# Nanobody design against a Corynebacterium GNAT acetyltransferase

The target is a GNAT-family acetyltransferase from Corynebacterium.

Target sequence: MLETLWPPSTLQIRAGGLRIVAITDEHLPHVCTITFADIYGDTIPDHAFTWLFTSTPVAAAQFRWSNRANMSSKKWSLDLAAFNEHTGEFIGAIDLRATNFATTRCISTGSWVLHKHQGRGYGTTIRRAICEYGLVTLGATVMQTVWIAGNHASAAVSAKVGYRVVESVTAPAGPNGTPLPAVLAELRRDDYTPNPDVVITGHTPSLHEFLTGERPGPAPSE

Starting nanobody, numbered sequentially rather than by an antibody scheme: EVQLVESGGRLVRTGGSLRLSCAASGLIFSNSDSSWFRQAPGKEREVVADISDGGGSTWHADFVKGRFTISRDNAKNTVYLQMNSLKPEDTAVYYCARRWSTMVISAIHWGQGTQVTVSS

The predicted pose of the binder on its target:
Amino acid sequence: MLETLWPPSTLQIRAGGLRIVAITDEHLPHVCTITFADIYGDTIPDHAFTWLFTSTPVAAAQFRWSNRANMSSKKWSLDLAAFNEHTGEFIGAIDLRATNFATTRCISTGSWVLHKHQGRGYGTTIRRAICEYGLVTLGATVMQTVWIAGNHASAAVSAKVGYRVVESVTAPAGPNGTPLPAVLAELRRDDYTPNPDVVITGHTPSLHEFLTGERPGPAPSE
Amino acid sequence: EVQLVESGGRLVRTGGSLRLSCAASGLIFSNSDSSWFRQAPGKEREVVADISDGGGSTWHADFVKGRFTISRDNAKNTVYLQMNSLKPEDTAVYYCARRWSTMVISAIHWGQGTQVTVSS
């Protein structure tokens, strides 16, 4: 039933002992009750995500429902959650976003990993997995991401995945939303080697059409 | 290397019209809302209008509502601000901005600005 109403519900991306799935209501407690300590522990870095200091659980849930409710092939935000495949433990969250994907072939991403799970390569595993989904399965020509210049962990993950910095921007950071230097980076399909260790299931013809606007199977008979 | 290039600013008389354009080159944004801001001498930069990256949702500040209309042409990667019934109070540098976001970060890229001067 849900599969016919919201095709992302069947998607599973598995890599490196992680299972990454689309966020539905059963996942909301994991993603909507996060505090800054859950991401950063006892120390607030200058580059801390500003929303961690202003968002409430209700507002976070409404954000997730809004993203799900407003998806179309013209514009979508696909919110995903990562779990340890063996223990079922929640690891972190990811989004993929696109506008006019049929034309732009461009997907942006953000992600975070719970503090207690950091330092174990999960950030890199997640990014490699969603880059495989975006570049190979969805047919994106470029994946984009942004990090605050002082966020050395994000810079390191991005370098390992193969992102290149292409632009300087600014973004608010920390509890006060202070504008800080940030970088926009890209990973292009032409520079990407497909990763057979990423296993994708539940990417149905309906899901493909839902995200790309392209009918699966034979070309139109015109 | 992204460049946001505004054009169309010039001197016009009160009651006149202008159309500002903002073309983006060098980078295709995966998702971006676009805005026009303005800054008059001695004042803080203020938002004039917003348009969603799909073009289906717009917002205009009360001080321009009914006179200014934001629009976009995604095929040309260009955002427009149609300004009608111009007043001397509309004199300012107008800036195009592209706002890019994910669940974790919201970034903004500014154009260089174009001067609009409305004479009495």

All structures and verdicts here come from computed predictions of the interface, not from measurements.

## CDR3 and CDR2 along the target's strands

The variant p.Gly56Asp + p.Ile108Phe is predicted to bind more tightly than the starting nanobody, which cannot be reliably placed on the target. In CDR3, Phe108 makes a backbone-to-backbone hydrogen bond with target Thr170 and rests against target Pro172, a suitable partner for an aromatic ring. Asp56 in CDR2 finds no lasting contact. This points toward Phe108, although the paired mutations leave the credit unsettled. The variant becomes the parent sequence, the best design so far and the base for further mutations.

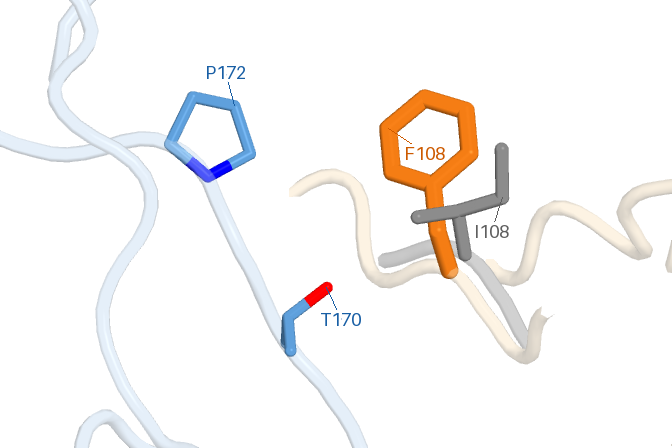
Close-up of p.Ile108Phe, with the old side chain in gray, the new one in orange, and target Thr170 and Pro172 in blue. The close-ups each come from a single predicted structure, whose polar contacts are dashed; the discussion ignores those that don't recur across predictions.

In CDR2, p.Gly54Thr is predicted to be neutral. Threonine reaches target Lys74, where glycine has no stable partner. Elsewhere, binder Asn31 gains contact with target Thr99, while binder Ser30 leaves target Cys106 and binder Trp110 loses its hydrogen bond to target Thr170. The gains and losses may cancel, and Gly54 stays.

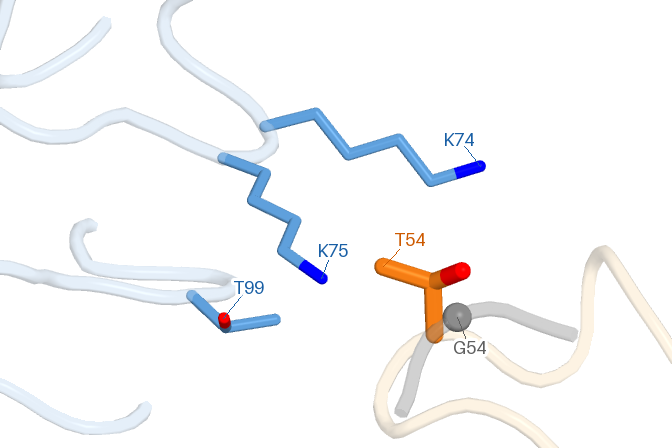
The p.Gly54Thr site beside target Lys74, Lys75 and Thr99.

The CDR3 mutation p.Thr102His comes out far behind in the prediction and is dropped. Thr102 lies against the target strand at Ser108, Thr109 and Gly110, whereas the histidine variant has no dependable binding arrangement. A compact side chain probably fits this surface better than a bulky imidazole ring.

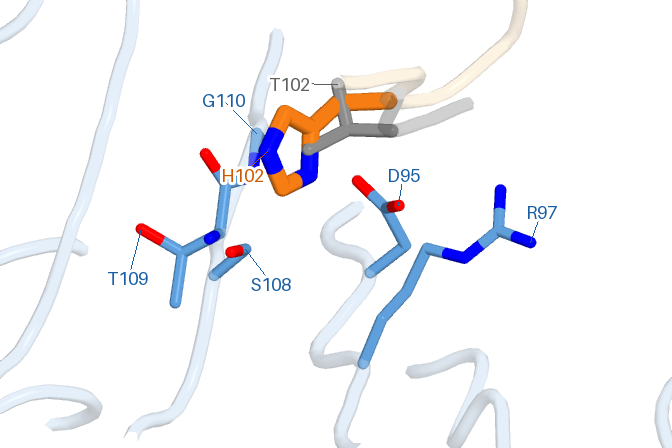
The p.Thr102His site with target Asp95, Arg97, Ser108, Thr109 and Gly110.

With p.Phe108Gly, the nanobody is expected to be a much weaker binder. The backbone bond to target Thr170 and the packing against target Pro172 give way to an uncertain placement. Glycine can in principle form the same bond, so the likely costs are the missing side chain and a more flexible backbone. Phe108 is retained.

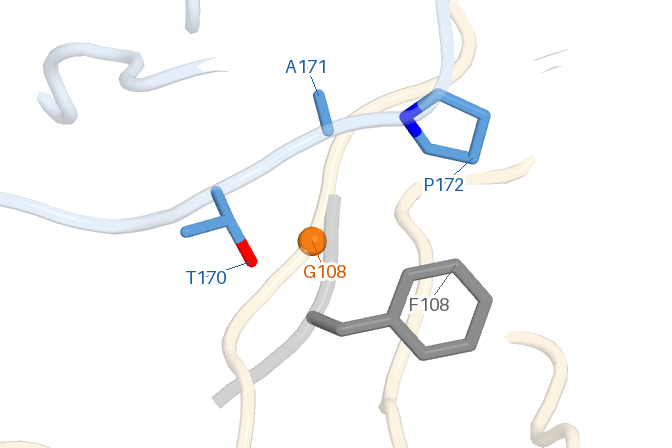
The p.Phe108Gly site next to target Thr170, Ala171 and Pro172.

The CDR3 variant p.Ser101Gln comes out level in the prediction and is not kept. Serine and glutamine both merely graze target Arg97 and Ser108, so the longer polar side chain seems to add little. A new hydrogen bond from binder Asn31 to target Ser108 brings no evident advantage.

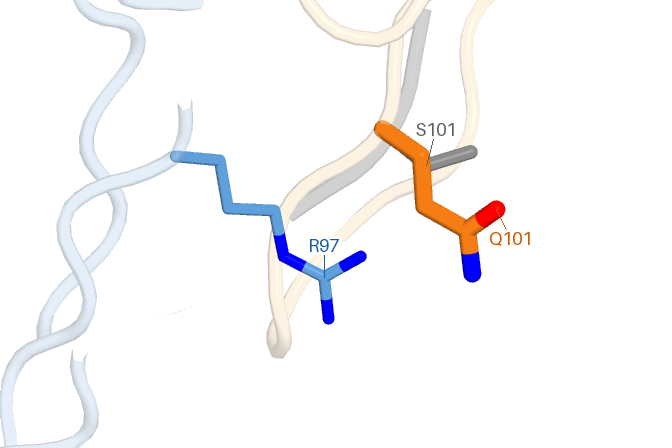
Close-up of p.Ser101Gln with target Arg97.

The combination p.Met103Ile + p.Phe108Ile is predicted to be strongly deleterious. In the parent sequence, Met103 in CDR3 forms backbone hydrogen bonds with target Trp51 and Asp95 and nestles against target Ala93, Ile94, Asp95 and Ser111, while Phe108 holds the target's Thr170 strand. The variant cannot be positioned with confidence and is discarded. Beta-branched isoleucine may fit poorly where flexible methionine sits, but the reversion at position 108 could also account for the result.

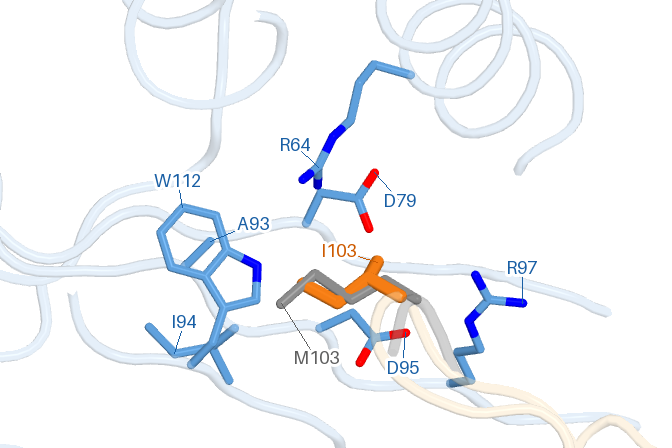
The p.Met103Ile site among target residues including Ala93, Ile94, Asp95 and Trp112.

Also in CDR3, p.Ser106Ile is predicted to be beneficial and enters the parent sequence. Both side chains only brush target Thr170, Ala171 and Pro172, so their direct contacts do not explain the gain. Binder Ser101 acquires a hydrogen bond to target Arg97, which may reflect a small adjustment of the loop.

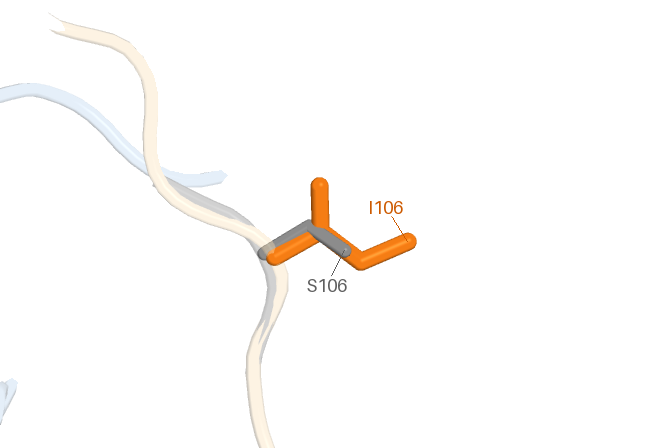
Close-up of p.Ser106Ile, with no target residue near enough to be drawn.

The variant p.Met103Ile + p.Phe108Glu is predicted to bind far more weakly and is set aside. In the parent sequence, Met103 now also meets target Phe63 and Trp112, and Phe108 still engages target Thr170 and Pro172. No reliable complex emerges once both are replaced. Altered packing at position 103 and a charge in place of the ring at 108 are both plausible causes, and neither is isolated.

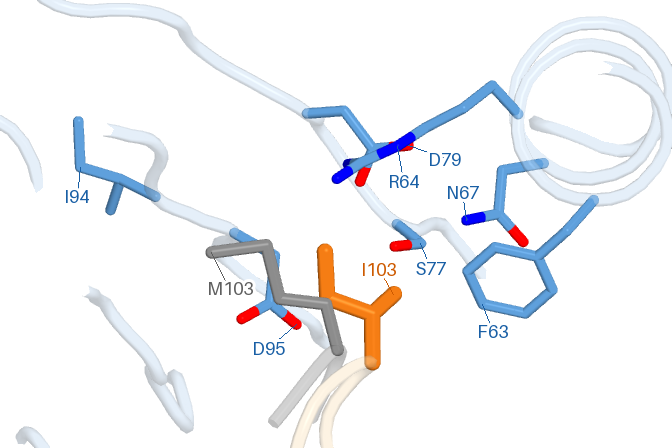
The p.Met103Ile site among target residues including Phe63, Arg64, Ile94 and Asp95.

Predicted binding is essentially unchanged by p.Ser101Tyr, so serine stays. Tyrosine trades the hydrogen bond to target Arg97 for packing against the same residue. Binder Ile28 gains contact with target Thr104 and a backbone hydrogen bond with target Gln144, while binder Val104 leaves target Gly110. Position 101 apparently has room for a ring without profiting from it.

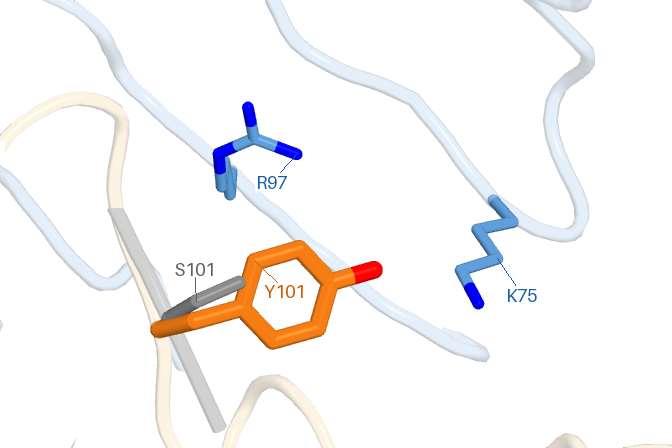
Close-up of p.Ser101Tyr with target Lys75 and Arg97.

## CDR2 near target Lys75 and Thr99

The pair p.Ser52Asp + p.Asp53Gly comes out ahead in the prediction, and both mutations are carried forward. Asp53 packs against and hydrogen-bonds to target Thr99, whereas Gly53 only skims target Thr99 and Asn100. Ser52 has no consistent partner, while Asp52 just reaches target Lys75. Moving the negative charge toward a lysine may help, as may glycine's backbone freedom, but these faint contacts do not settle the cause.

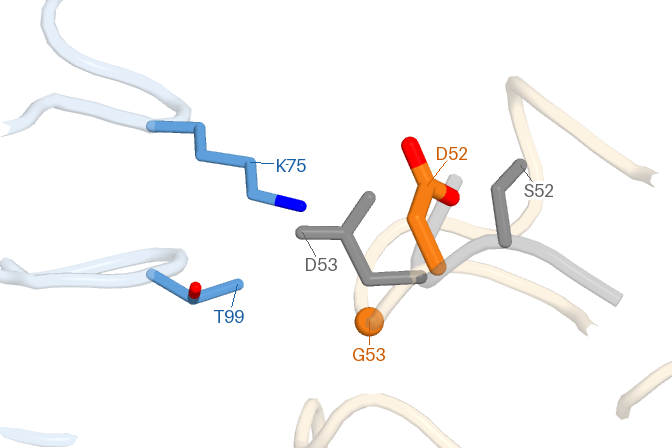
The p.Ser52Asp + p.Asp53Gly sites with target Lys75 and Thr99.

## CDR3 and the neighboring CDR1

The nanobody carrying p.Ile106Tyr + p.Ala107Glu is expected to be a much weaker binder. Ala107 in CDR3 sits against target Val146 and Val169, while Ile106 lies at the fringe of the target's Thr170–Pro172 stretch. The variant has no trustworthy placement and is not kept. A longer, charged glutamate probably suits the valine surface poorly, though the bulky tyrosine may also contribute.

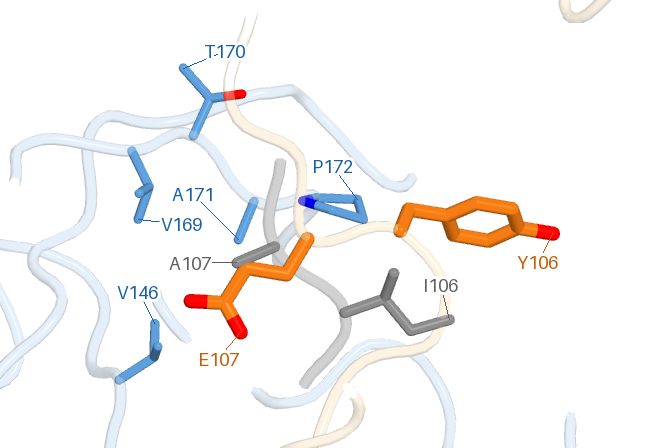
The p.Ile106Tyr + p.Ala107Glu variant laid onto the earlier design's pose, with target Val146, Val169, Thr170, Ala171 and Pro172.

The variant p.Asn31Tyr + p.Phe108Arg is predicted to bind more weakly and is dropped. In CDR1, Tyr31 meets the target helix at Thr104 as Asn31 does, and Arg108 preserves the backbone bond with target Thr170. Elsewhere, binder Asp56 gains a salt bridge with target Lys74, and binder Ile105 reaches target Trp147. However, binder Trp100 and Trp110 lose their hydrogen bonds to target Gln144 and Thr170, respectively. These losses may outweigh the gains, but cannot be assigned to either mutation alone.

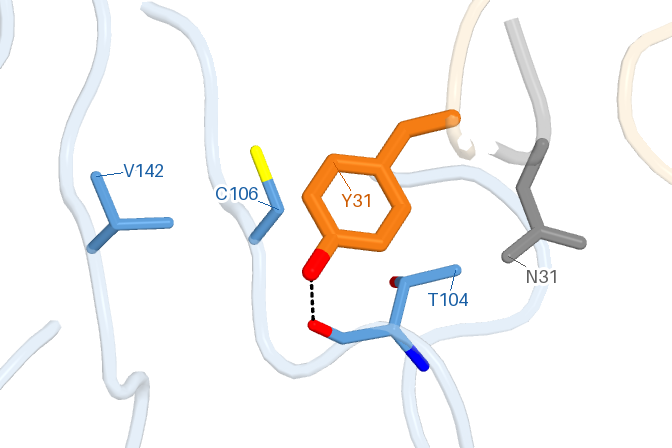
The p.Asn31Tyr site with target Thr104, Cys106 and Val142, the old binder laid onto the new pose.

Back in CDR3, p.Ser101Lys is predicted to be neutral, leaving the parent sequence unchanged. Lysine gives up serine's hydrogen bond to target Arg97 and makes only glancing contact with target Arg97 and Ser108. Together with the glutamine and tyrosine results, this suggests a tolerant position whose hydrogen bond contributes little.

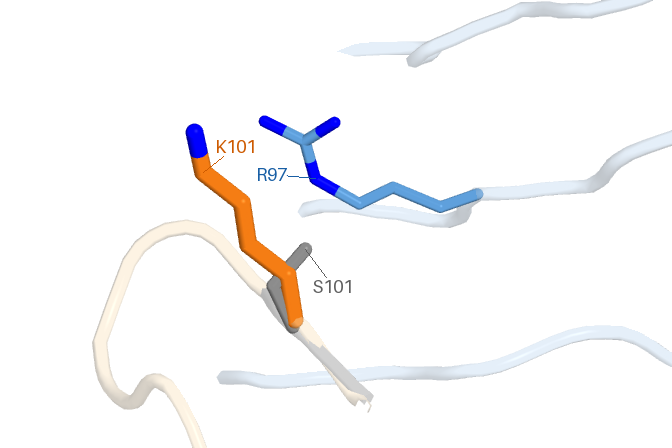
Close-up of p.Ser101Lys with target Arg97.

## CDR2 and the target loops at Lys74 and Asn100

The pair p.Gly53Ser + p.Gly54Glu roughly ties with the parent sequence in the prediction and is not adopted. Ser53 stays in light contact with target Thr99 and Asn100 and also brushes target Lys75. Glu54 hydrogen-bonds to target Asn100, which Gly54 only grazes. Binder Ser30 adds a backbone hydrogen bond with that asparagine, and binder Ile28 meets target Thr104. The new polar bonds may do little more than replace bonds to water.

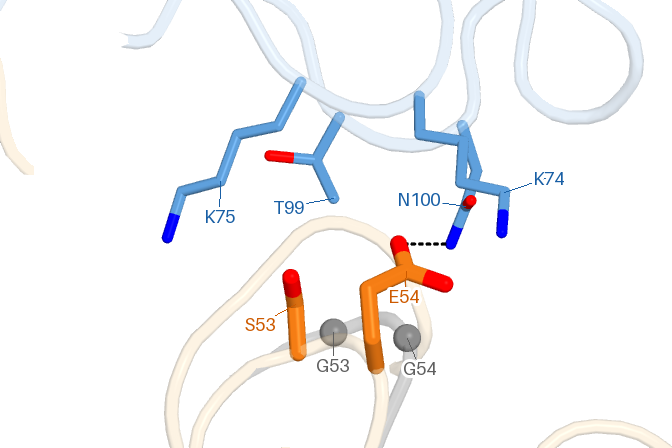
The p.Gly53Ser + p.Gly54Glu sites with target Lys74, Lys75, Thr99 and Asn100.

On the current parent sequence, p.Gly54Thr is predicted to be beneficial and is kept. In place of glycine's faint contact with target Asn100, threonine lies against target Lys74 and Lys75. Salt bridges form on either side, from binder Asp52 to target Lys75 and from binder Asp56 to target Lys74. The same mutation is neutral in the earlier background, which lacks Asp52, Gly53 and Ile106. A reasonable inference is that threonine helps seat CDR2 once the surrounding charges match the lysines.

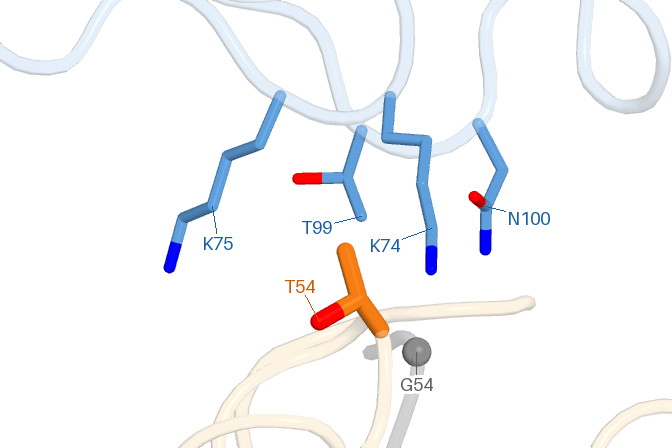
The p.Gly54Thr site with target Lys74, Lys75, Thr99 and Asn100.

## The whole interface

The best design carries p.Ser52Asp + p.Asp53Gly + p.Gly54Thr + p.Gly56Asp + p.Ser106Ile + p.Ile108Phe. It is expected to be a much stronger binder than the starting nanobody, and its interface is modelled with confidence.

Final sequence: EVQLVESGGRLVRTGGSLRLSCAASGLIFSNSDSSWFRQAPGKEREVVADIDGTGDSTWHADFVKGRFTISRDNAKNTVYLQMNSLKPEDTAVYYCARRWSTMVIIAFHWGQGTQVTVSS

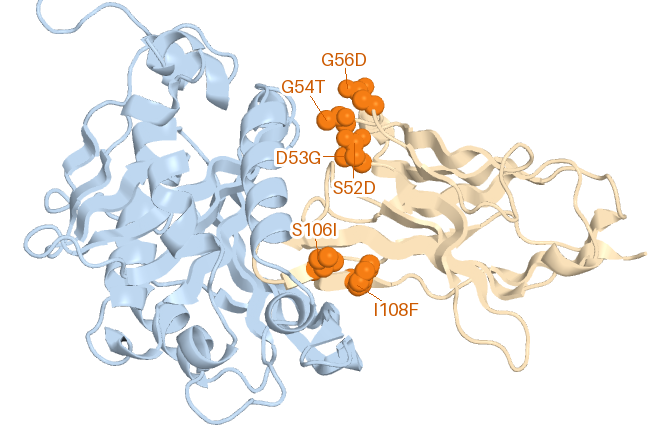
The whole final complex, with the target in pale blue, the binder in pale orange and side chains that differ from the start as orange spheres.

The predictions favor a largely hydrophobic CDR3 fitted against the target's strands. Single mutations support compact Thr102 against target Ser108–Gly110, and Phe108 where the backbone pairs with target Thr170. Paired mutations suggest, less directly, keeping flexible Met103 by target Ala93–Asp95 and small, nonpolar Ala107 against target Val146 and Val169. Binder Trp100 and Ile105 also pack around target Val146, and CDR1 residues Ile28 and Phe29 cover target Val166 and Leu184, though no variant tests these positions.

In CDR2, the predictions favor acidic side chains facing the target's lysines. Binder Asp52 and Asp56 flank Gly53 and Thr54, and Asp33 from CDR1 also pairs with target Lys75. Within CDR3, position 101 accepts varied chemistry, while 106 prefers isoleucine to serine for reasons the contacts leave unclear.

The predictions argue against histidine at binder position 102 and glycine at 108. With less certainty, because the mutations come in pairs, they also disfavor isoleucine at 103, tyrosine at 31 or 106, glutamate at 107, and isoleucine or a charged side chain at 108.